# Side-chain substitutions in a minibinder against Nitrosocosmicus HypA

The target is HypA, a hydrogenase nickel incorporation protein from Nitrosocosmicus. Its site consists of an exposed β-strand edge, an adjacent hydrophobic patch and the surrounding loops. All structures described here, and every gain, loss or absence of change, come from computation rather than measurement.

Target sequence: MTKMIKLKVIPLPAEGSRTLFSTHDKDALVKGIENETYLCGNCEFVLAENVIPNTYTSIVFECPECKSYNEITS

Starting binder sequence, 71 residues: GLKEEREDRFYQALARATKNLRKYFKEKEGELSEREKIRRTRRTLRRLKRRYGIKRKFEVRVRGNTPIIIH

Modelled complex:
Amino acid sequence: MTKMIKLKVIPLPAEGSRTLFSTHDKDALVKGIENETYLCGNCEFVLAENVIPNTYTSIVFECPECKSYNEITS
Amino acid sequence: GLKEEREDRFYQALARATKNLRKYFKEKEGELSEREKIRRTRRTLRRLKRRYGIKRKFEVRVRGNTPIIIH
């Protein structure tokens, strides 16, 4: 059963504090085989699908729909 | 599938490698041009793509010390 996790929307992170993952496509950046799915905290666009828990905590996802910056909270 | 497993592992490795790049860029503050930072990030990305069999094209940008990975 996949756990859906709404990420925290943040302002643009300070330079050098995070790595930014983004996409030109309107599709999830990562599609895996595990049981967590990350949603944009602003518009619920699926940013990462079926990924391993707690492996993306050092990055920020830019939502391709609303351009919000999203971080994973531990 | 096997392809999705490779992609997940690839992005995990990329996240960790770019964290190390950010640390290196901070260590070398004022010594590396933006173009040089992009070149190092691209080199790392190419190595990981080869390791995990990833054929997807990526655009790399760097803002200050922040690597930006775009597909």

The binder's second strand pairs with target residues Leu20 to His24, while its first helix lies across target Phe21 and Tyr56. Each trial modifies the incumbent, the best design so far, and is compared with it.

## The helix and the paired strand

Trial 1 changes binder Arg22 to His and Ile70 to Leu, and predicted binding is reduced. In the incumbent, Arg22 hydrogen-bonds to target Thr19 and the backbone of Gly16 and Ser17, while Ile70 rests against target Ser22, Thr23 and His24. Histidine may be too short to replace arginine, but the variant cannot be placed reliably and either substitution could be responsible.

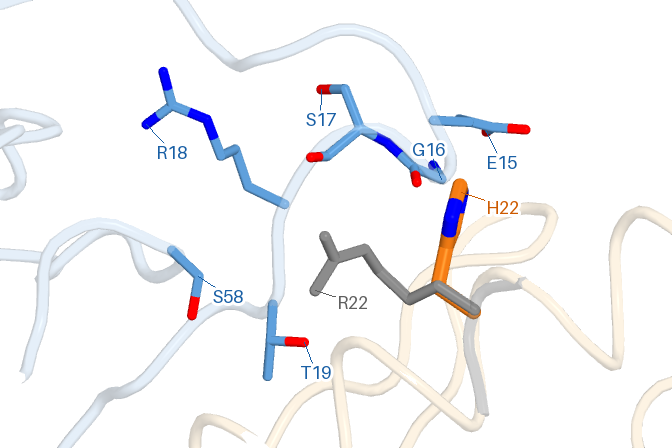
Binder Arg22 to His, overlaid on the earlier design's pose near target Gly16, Ser17 and Thr19, with the old side chain gray, the new one orange and target residues blue. These views use one predicted model apiece and draw its polar contacts as dashes; only those that persist from model to model count as bonds in the text.

In trial 2, binder Glu4 to Gly leaves predicted binding essentially unchanged. Glutamate lies against target Lys31 and Gly32, whereas glycine only grazes that loop, and binder Asp8 gains contact with target Val30. The glutamate side chain appears dispensable, but the incumbent is retained.

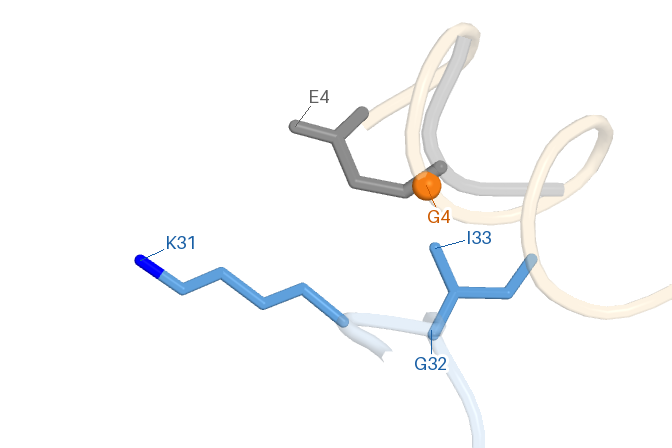
Binder Glu4 to Gly beside target Lys31, Gly32 and Ile33.

Trial 3 combines binder Asp8 to Glu with Tyr11 to Phe and scores far above the incumbent. Glu8 keeps a hydrogen bond to target Tyr56 and, being one methylene longer, also reaches Ile52, touching it and bonding to its backbone. Phe11 retains the contacts with target Phe21, Leu29, Val30 and Tyr56, without a hydroxyl that may be costly to bury. Elsewhere, binder Arg56 gains a hydrogen bond to the target Leu29 backbone, and binder His71 gains one to target Asp25. Both substitutions are carried forward, their separate contributions unknown.

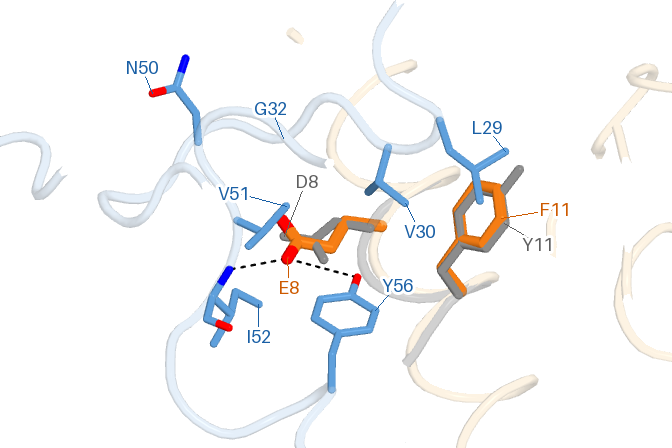
Binder Asp8 to Glu and Tyr11 to Phe among target Leu29, Val30, Ile52 and Tyr56.

## The helix face and neighboring target loops

Binder Phe11 to Trp, in trial 4, is computed to be unfavorable. The indole meets the same target residues as the phenyl ring: Phe21, Leu29, Val30 and Tyr56. The contacts do not explain the loss, although the larger ring may fit less comfortably.

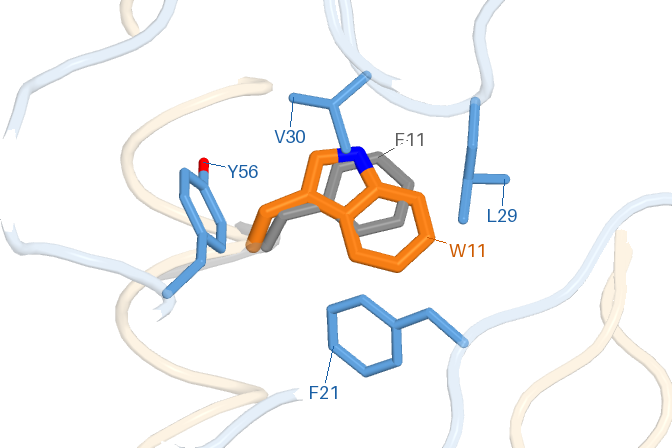
Binder Phe11 to Trp against target Phe21, Leu29, Val30 and Tyr56.

Trial 5 changes binder Glu8 to Arg and Arg22 to Leu, and predicted binding is greatly reduced. No dependable pose emerges. Charge reversal plausibly disrupts the bonds from Glu8 to target Ile52 and Tyr56, and a leucine side chain cannot reproduce those from Arg22 to target Gly16, Ser17 and Thr19.

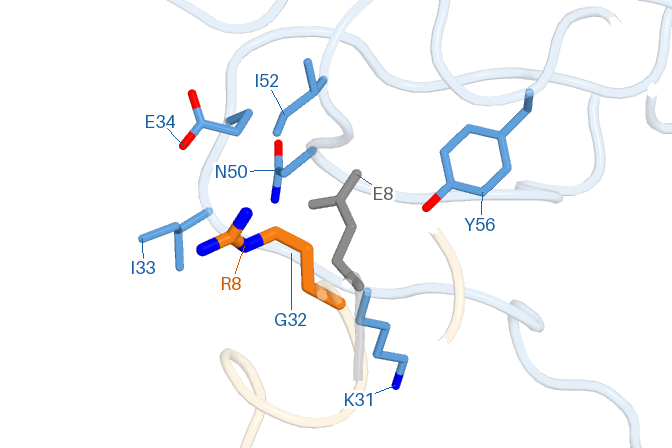
Binder Glu8 to Arg near target Gly32, Ile52 and Tyr56.

With binder Glu8 to Lys and Pro67 to Ala, trial 6 scores far below the incumbent. The variant's placement is uncertain. Lysine cannot accept a hydrogen bond as glutamate does, and alanine may loosen the strand where Pro67 pairs with target Leu20. Neither this trial nor the previous one isolates the positive charge at position 8.

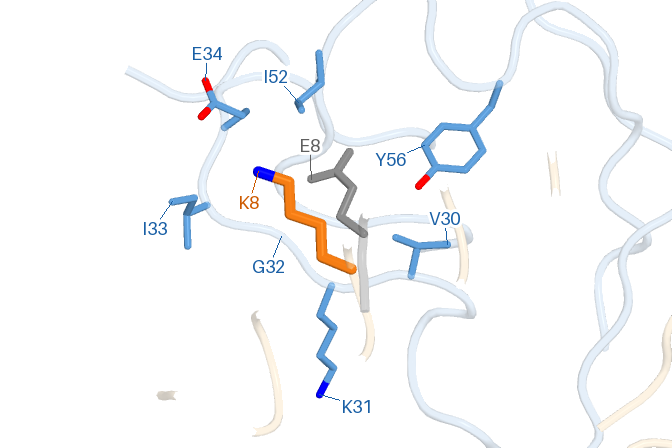
Binder Glu8 to Lys near target Lys31, Ile52 and Tyr56.

Trial 7 introduces binder Glu4 to Arg and Ala15 to Val, a pair expected to hurt. Arg4 gains a salt bridge to target Glu49 and a hydrogen bond to the Gly32 backbone, but brings positive charge close to Lys31. Val15 adds target Phe21 and Tyr56 to alanine's contact with Ile59. Repulsion may outweigh these gains, as may the lost contacts of binder Arg22 with target Gly16 and Thr19, although its hydrogen bond to Gly16 survives.

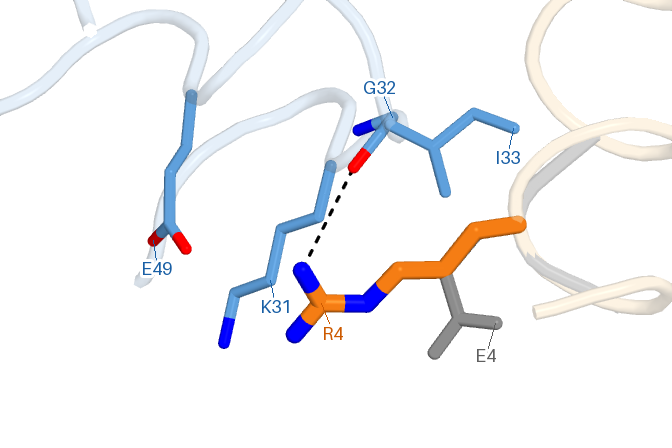
Binder Glu4 to Arg with target Lys31, Gly32, Ile33 and Glu49.

In trial 8, binder Thr18 to Asn is computed to be strongly unfavorable. Threonine both touches and hydrogen-bonds to target Thr19. The variant yields no trustworthy pose, so it is only an inference that the longer amide is poorly suited to this close approach.

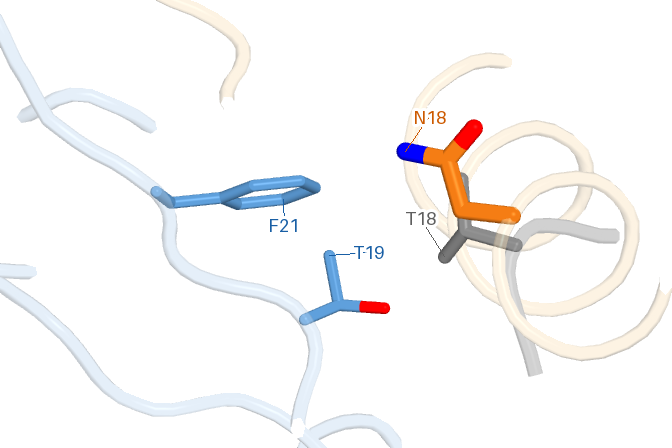
Binder Thr18 to Asn beside target Thr19 and Phe21.

## The strand edge and the patch around target Phe21

Trial 9 changes binder Ile69 to Trp and His71 to Leu, sharply reducing predicted binding. Both original residues pair with the target strand through their backbones. Ile69 also sits against target Phe21, and His71 contacts Leu29 and bonds to Asp25. The new contacts cannot be assigned reliably, but crowding by tryptophan and loss of the polar imidazole are both possible causes.

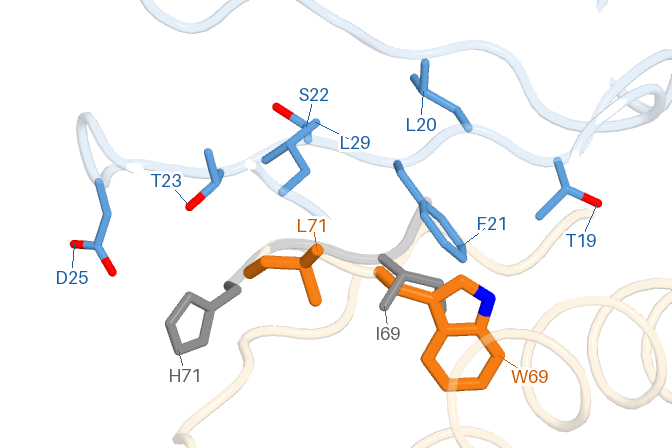
Binder Ile69 to Trp and His71 to Leu along target Phe21, Thr23, Asp25 and Leu29.

Binder Glu5 to Asp and Ile69 to Leu together score far below the incumbent in trial 10. Asp5 still touches target Ile33, and Leu69 preserves both the backbone bonds to target Leu20 and Ser22 and the contact with Phe21. These contacts leave the drop unexplained, though leucine's lower strand propensity could contribute.

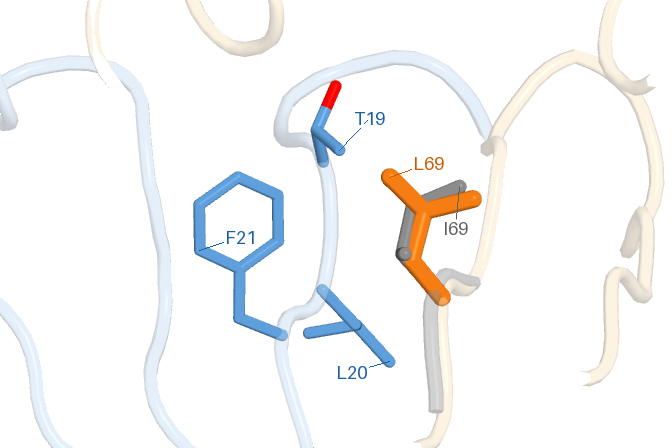
Binder Ile69 to Leu beside target Thr19, Leu20 and Phe21.

Trial 11 changes binder Ala15 to Ile and Thr18 to Ser, and predicted binding is improved. Where alanine reaches only target Ile59, isoleucine also meets Phe21 and Tyr56. Ser18 preserves the hydrogen bond and contact with target Thr19. Farther away, binder Glu59 gains a bond to target His24, while binder His71 loses its contacts with target Thr23, Asp25 and Leu29. Fuller coverage of the hydrophobic patch is a plausible explanation, though it is not isolated, and valine reaches the same residues in the unfavorable pair of trial 7. Both substitutions enter the incumbent.

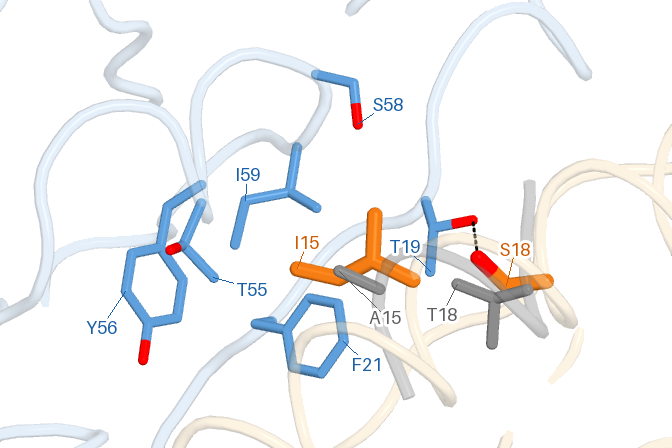
Binder Ala15 to Ile and Thr18 to Ser facing target Thr19, Phe21, Tyr56 and Ile59.

In trial 12, binder Leu14 to Trp and Pro67 to Trp are expected to hurt considerably. Trp14 still contacts target Phe21, while Trp67 touches Leu20 without proline's backbone hydrogen bond. Binder Phe11 also loses contact with target Leu29 and Tyr56, and binder Arg22 loses its bond to target Ser17, suggesting that the added bulk shifts the helix.

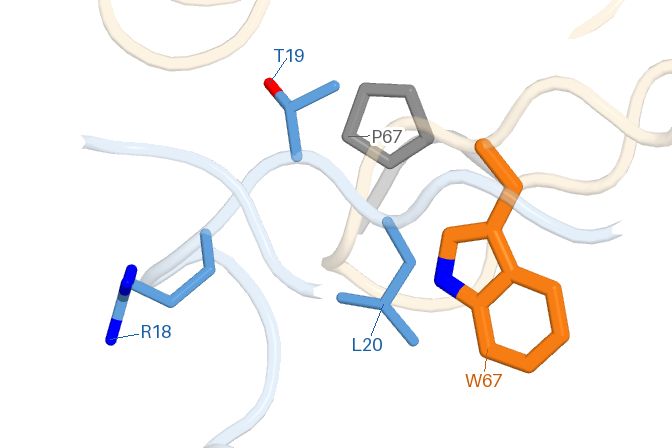
Binder Pro67 to Trp near target Arg18, Thr19 and Leu20.

## The loop around target Gly16

Trial 13 pairs binder Thr66 to Gln with Ile69 to Val and is computed to be highly unfavorable. The hydrogen bond from position 66 moves from the backbone of target Gly16 to that of Arg18, while Val69 keeps isoleucine's partners. Binder Arg22 disengages from target Ser17, and binder Phe11 from target Tyr56. Valine favors strands, so any cost at position 69 would more likely reflect its smaller volume.

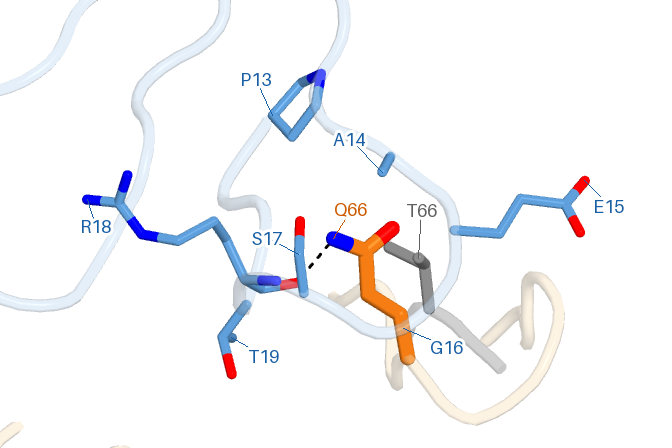
Binder Thr66 to Gln beside target Glu15, Gly16, Ser17 and Arg18.

With binder Arg22 to Asn and Ile70 to His, in trial 14, predicted binding is greatly reduced. Asn22 keeps only the bond to the target Gly16 backbone, giving up Ser17, Arg18 and Thr19. His70 forms hydrogen bonds to target Ser22 and His24 but no longer touches Thr23, and binder Glu59 loses its own bond to His24. The new polar contacts apparently fail to offset these losses.

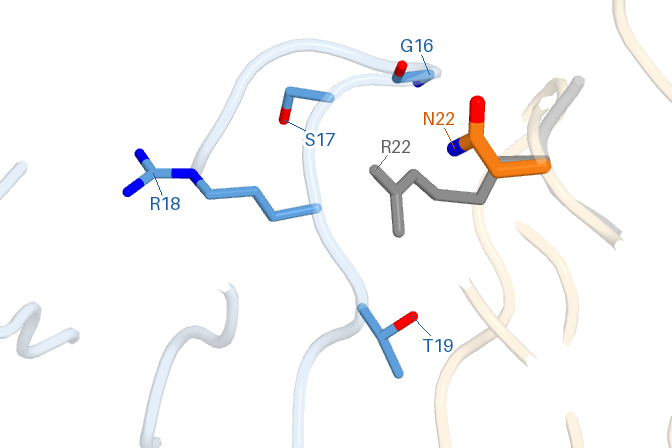
Binder Arg22 to Asn with target Gly16, Ser17, Arg18 and Thr19.

## The ends of the interface

Trial 15 changes binder Glu8 to Ile and His71 to Tyr and scores far below the incumbent. The bound arrangement is too uncertain to interpret. An isoleucine side chain cannot make glutamate's hydrogen bonds to target Ile52 and Tyr56, and tyrosine might disturb the terminal pairing with target Ser22 and His24.

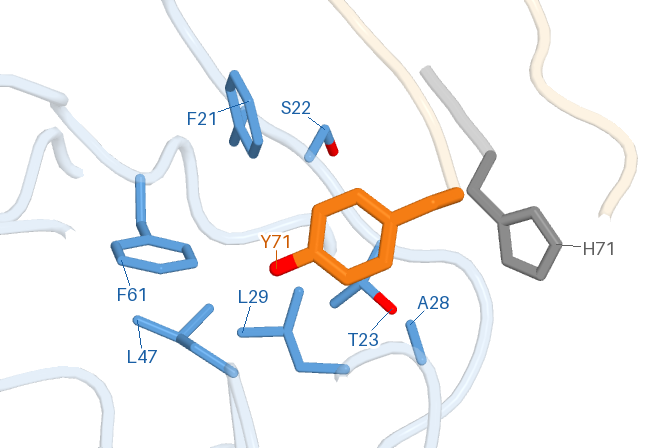
Binder His71 to Tyr near target Phe21, Thr23 and Leu29.

Binder Phe25 to Trp, in trial 16, is expected to help. Neither side chain at this helix position makes persistent contact with the target, and the only new contact is between binder Pro67 and target Thr19. The benefit may therefore be indirect, perhaps through packing within the binder. Trp25 is carried forward.

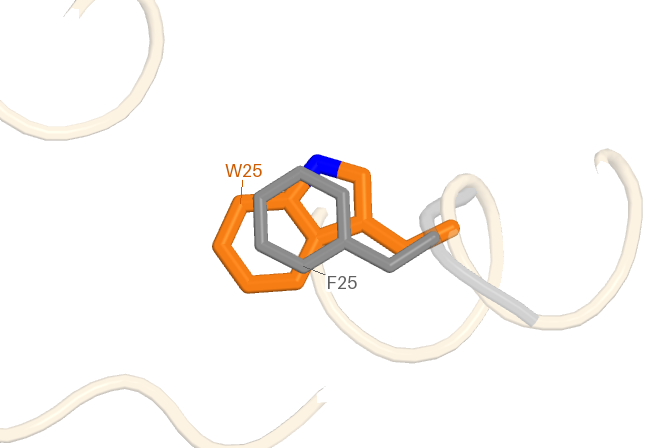
Binder Phe25 to Trp, with no target residue near enough to be shown.

Trial 17 changes binder Glu8 to Asp and His71 to Gln, a combination computed to be strongly unfavorable. Asp8 still bonds to target Tyr56 and touches Ile52, but loses the Ile52 backbone bond and the contact with Val51. Gln71 maintains strand pairing and adds contacts with target Thr23 and Leu29. Together with trial 3, this suggests that reach matters at position 8, although an effect of Gln71 cannot be excluded.

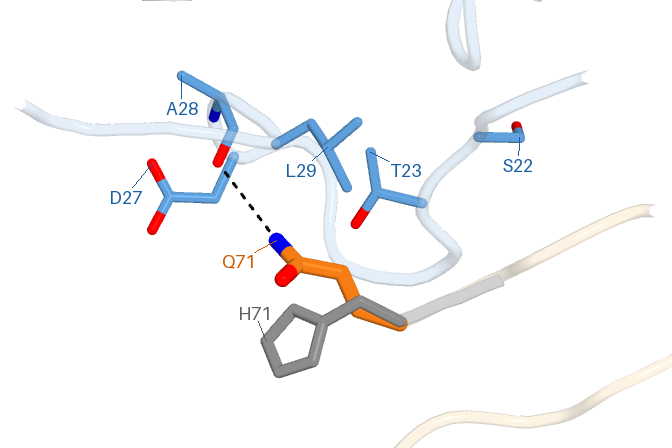
Binder His71 to Gln near target Ser22, Thr23 and Leu29.

## The complete interface

The best design is the incumbent from trial 16, carrying Asp8 to Glu, Tyr11 to Phe, Ala15 to Ile, Thr18 to Ser and Phe25 to Trp. It scores far above the starting design, and its interface is predicted with confidence.

Final binder sequence: GLKEEREERFFQALIRASKNLRKYWKEKEGELSEREKIRRTRRTLRRLKRRYGIKRKFEVRVRGNTPIIIH

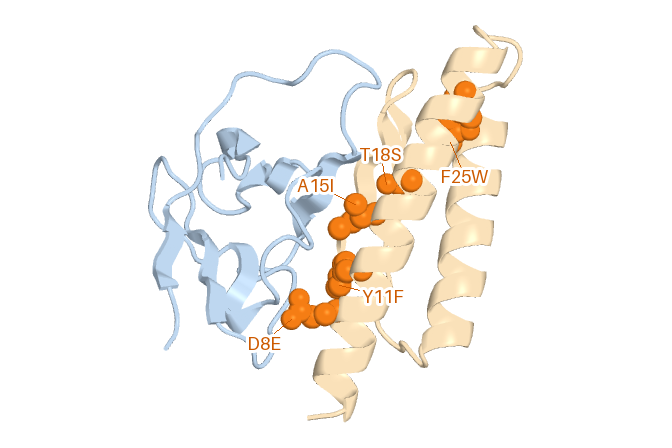
The final complex, with the target pale blue, the binder pale orange and side chains that differ from the start shown as orange spheres.

The predictions favor a binder that pairs with the target's strand edge through Pro67, Ile69 and His71, supported by Thr66 and Ile70. Along the helix, they favor Phe11, Leu14 and Ile15 as hydrophobic cover around target Phe21. Polar side chains of suitable length flank this patch: glutamate at binder position 8 for target Ile52 and Tyr56, a small hydroxyl residue at position 18 for target Thr19, and arginine at position 22 for the target's Gly16 loop. Tryptophan is preferred to phenylalanine at position 25, away from direct contact.

Single substitutions argue against tryptophan at binder position 11 and asparagine at position 18. Paired substitutions argue, less directly, against a shorter, nonpolar or positive residue at position 8, replacement of Arg22, arginine near target Lys31, and tryptophan at position 14 or in the paired strand. Even conservative replacements of binder Ile69 occur only in variants with greatly reduced predicted binding, so the predictions favor leaving that strand as it is.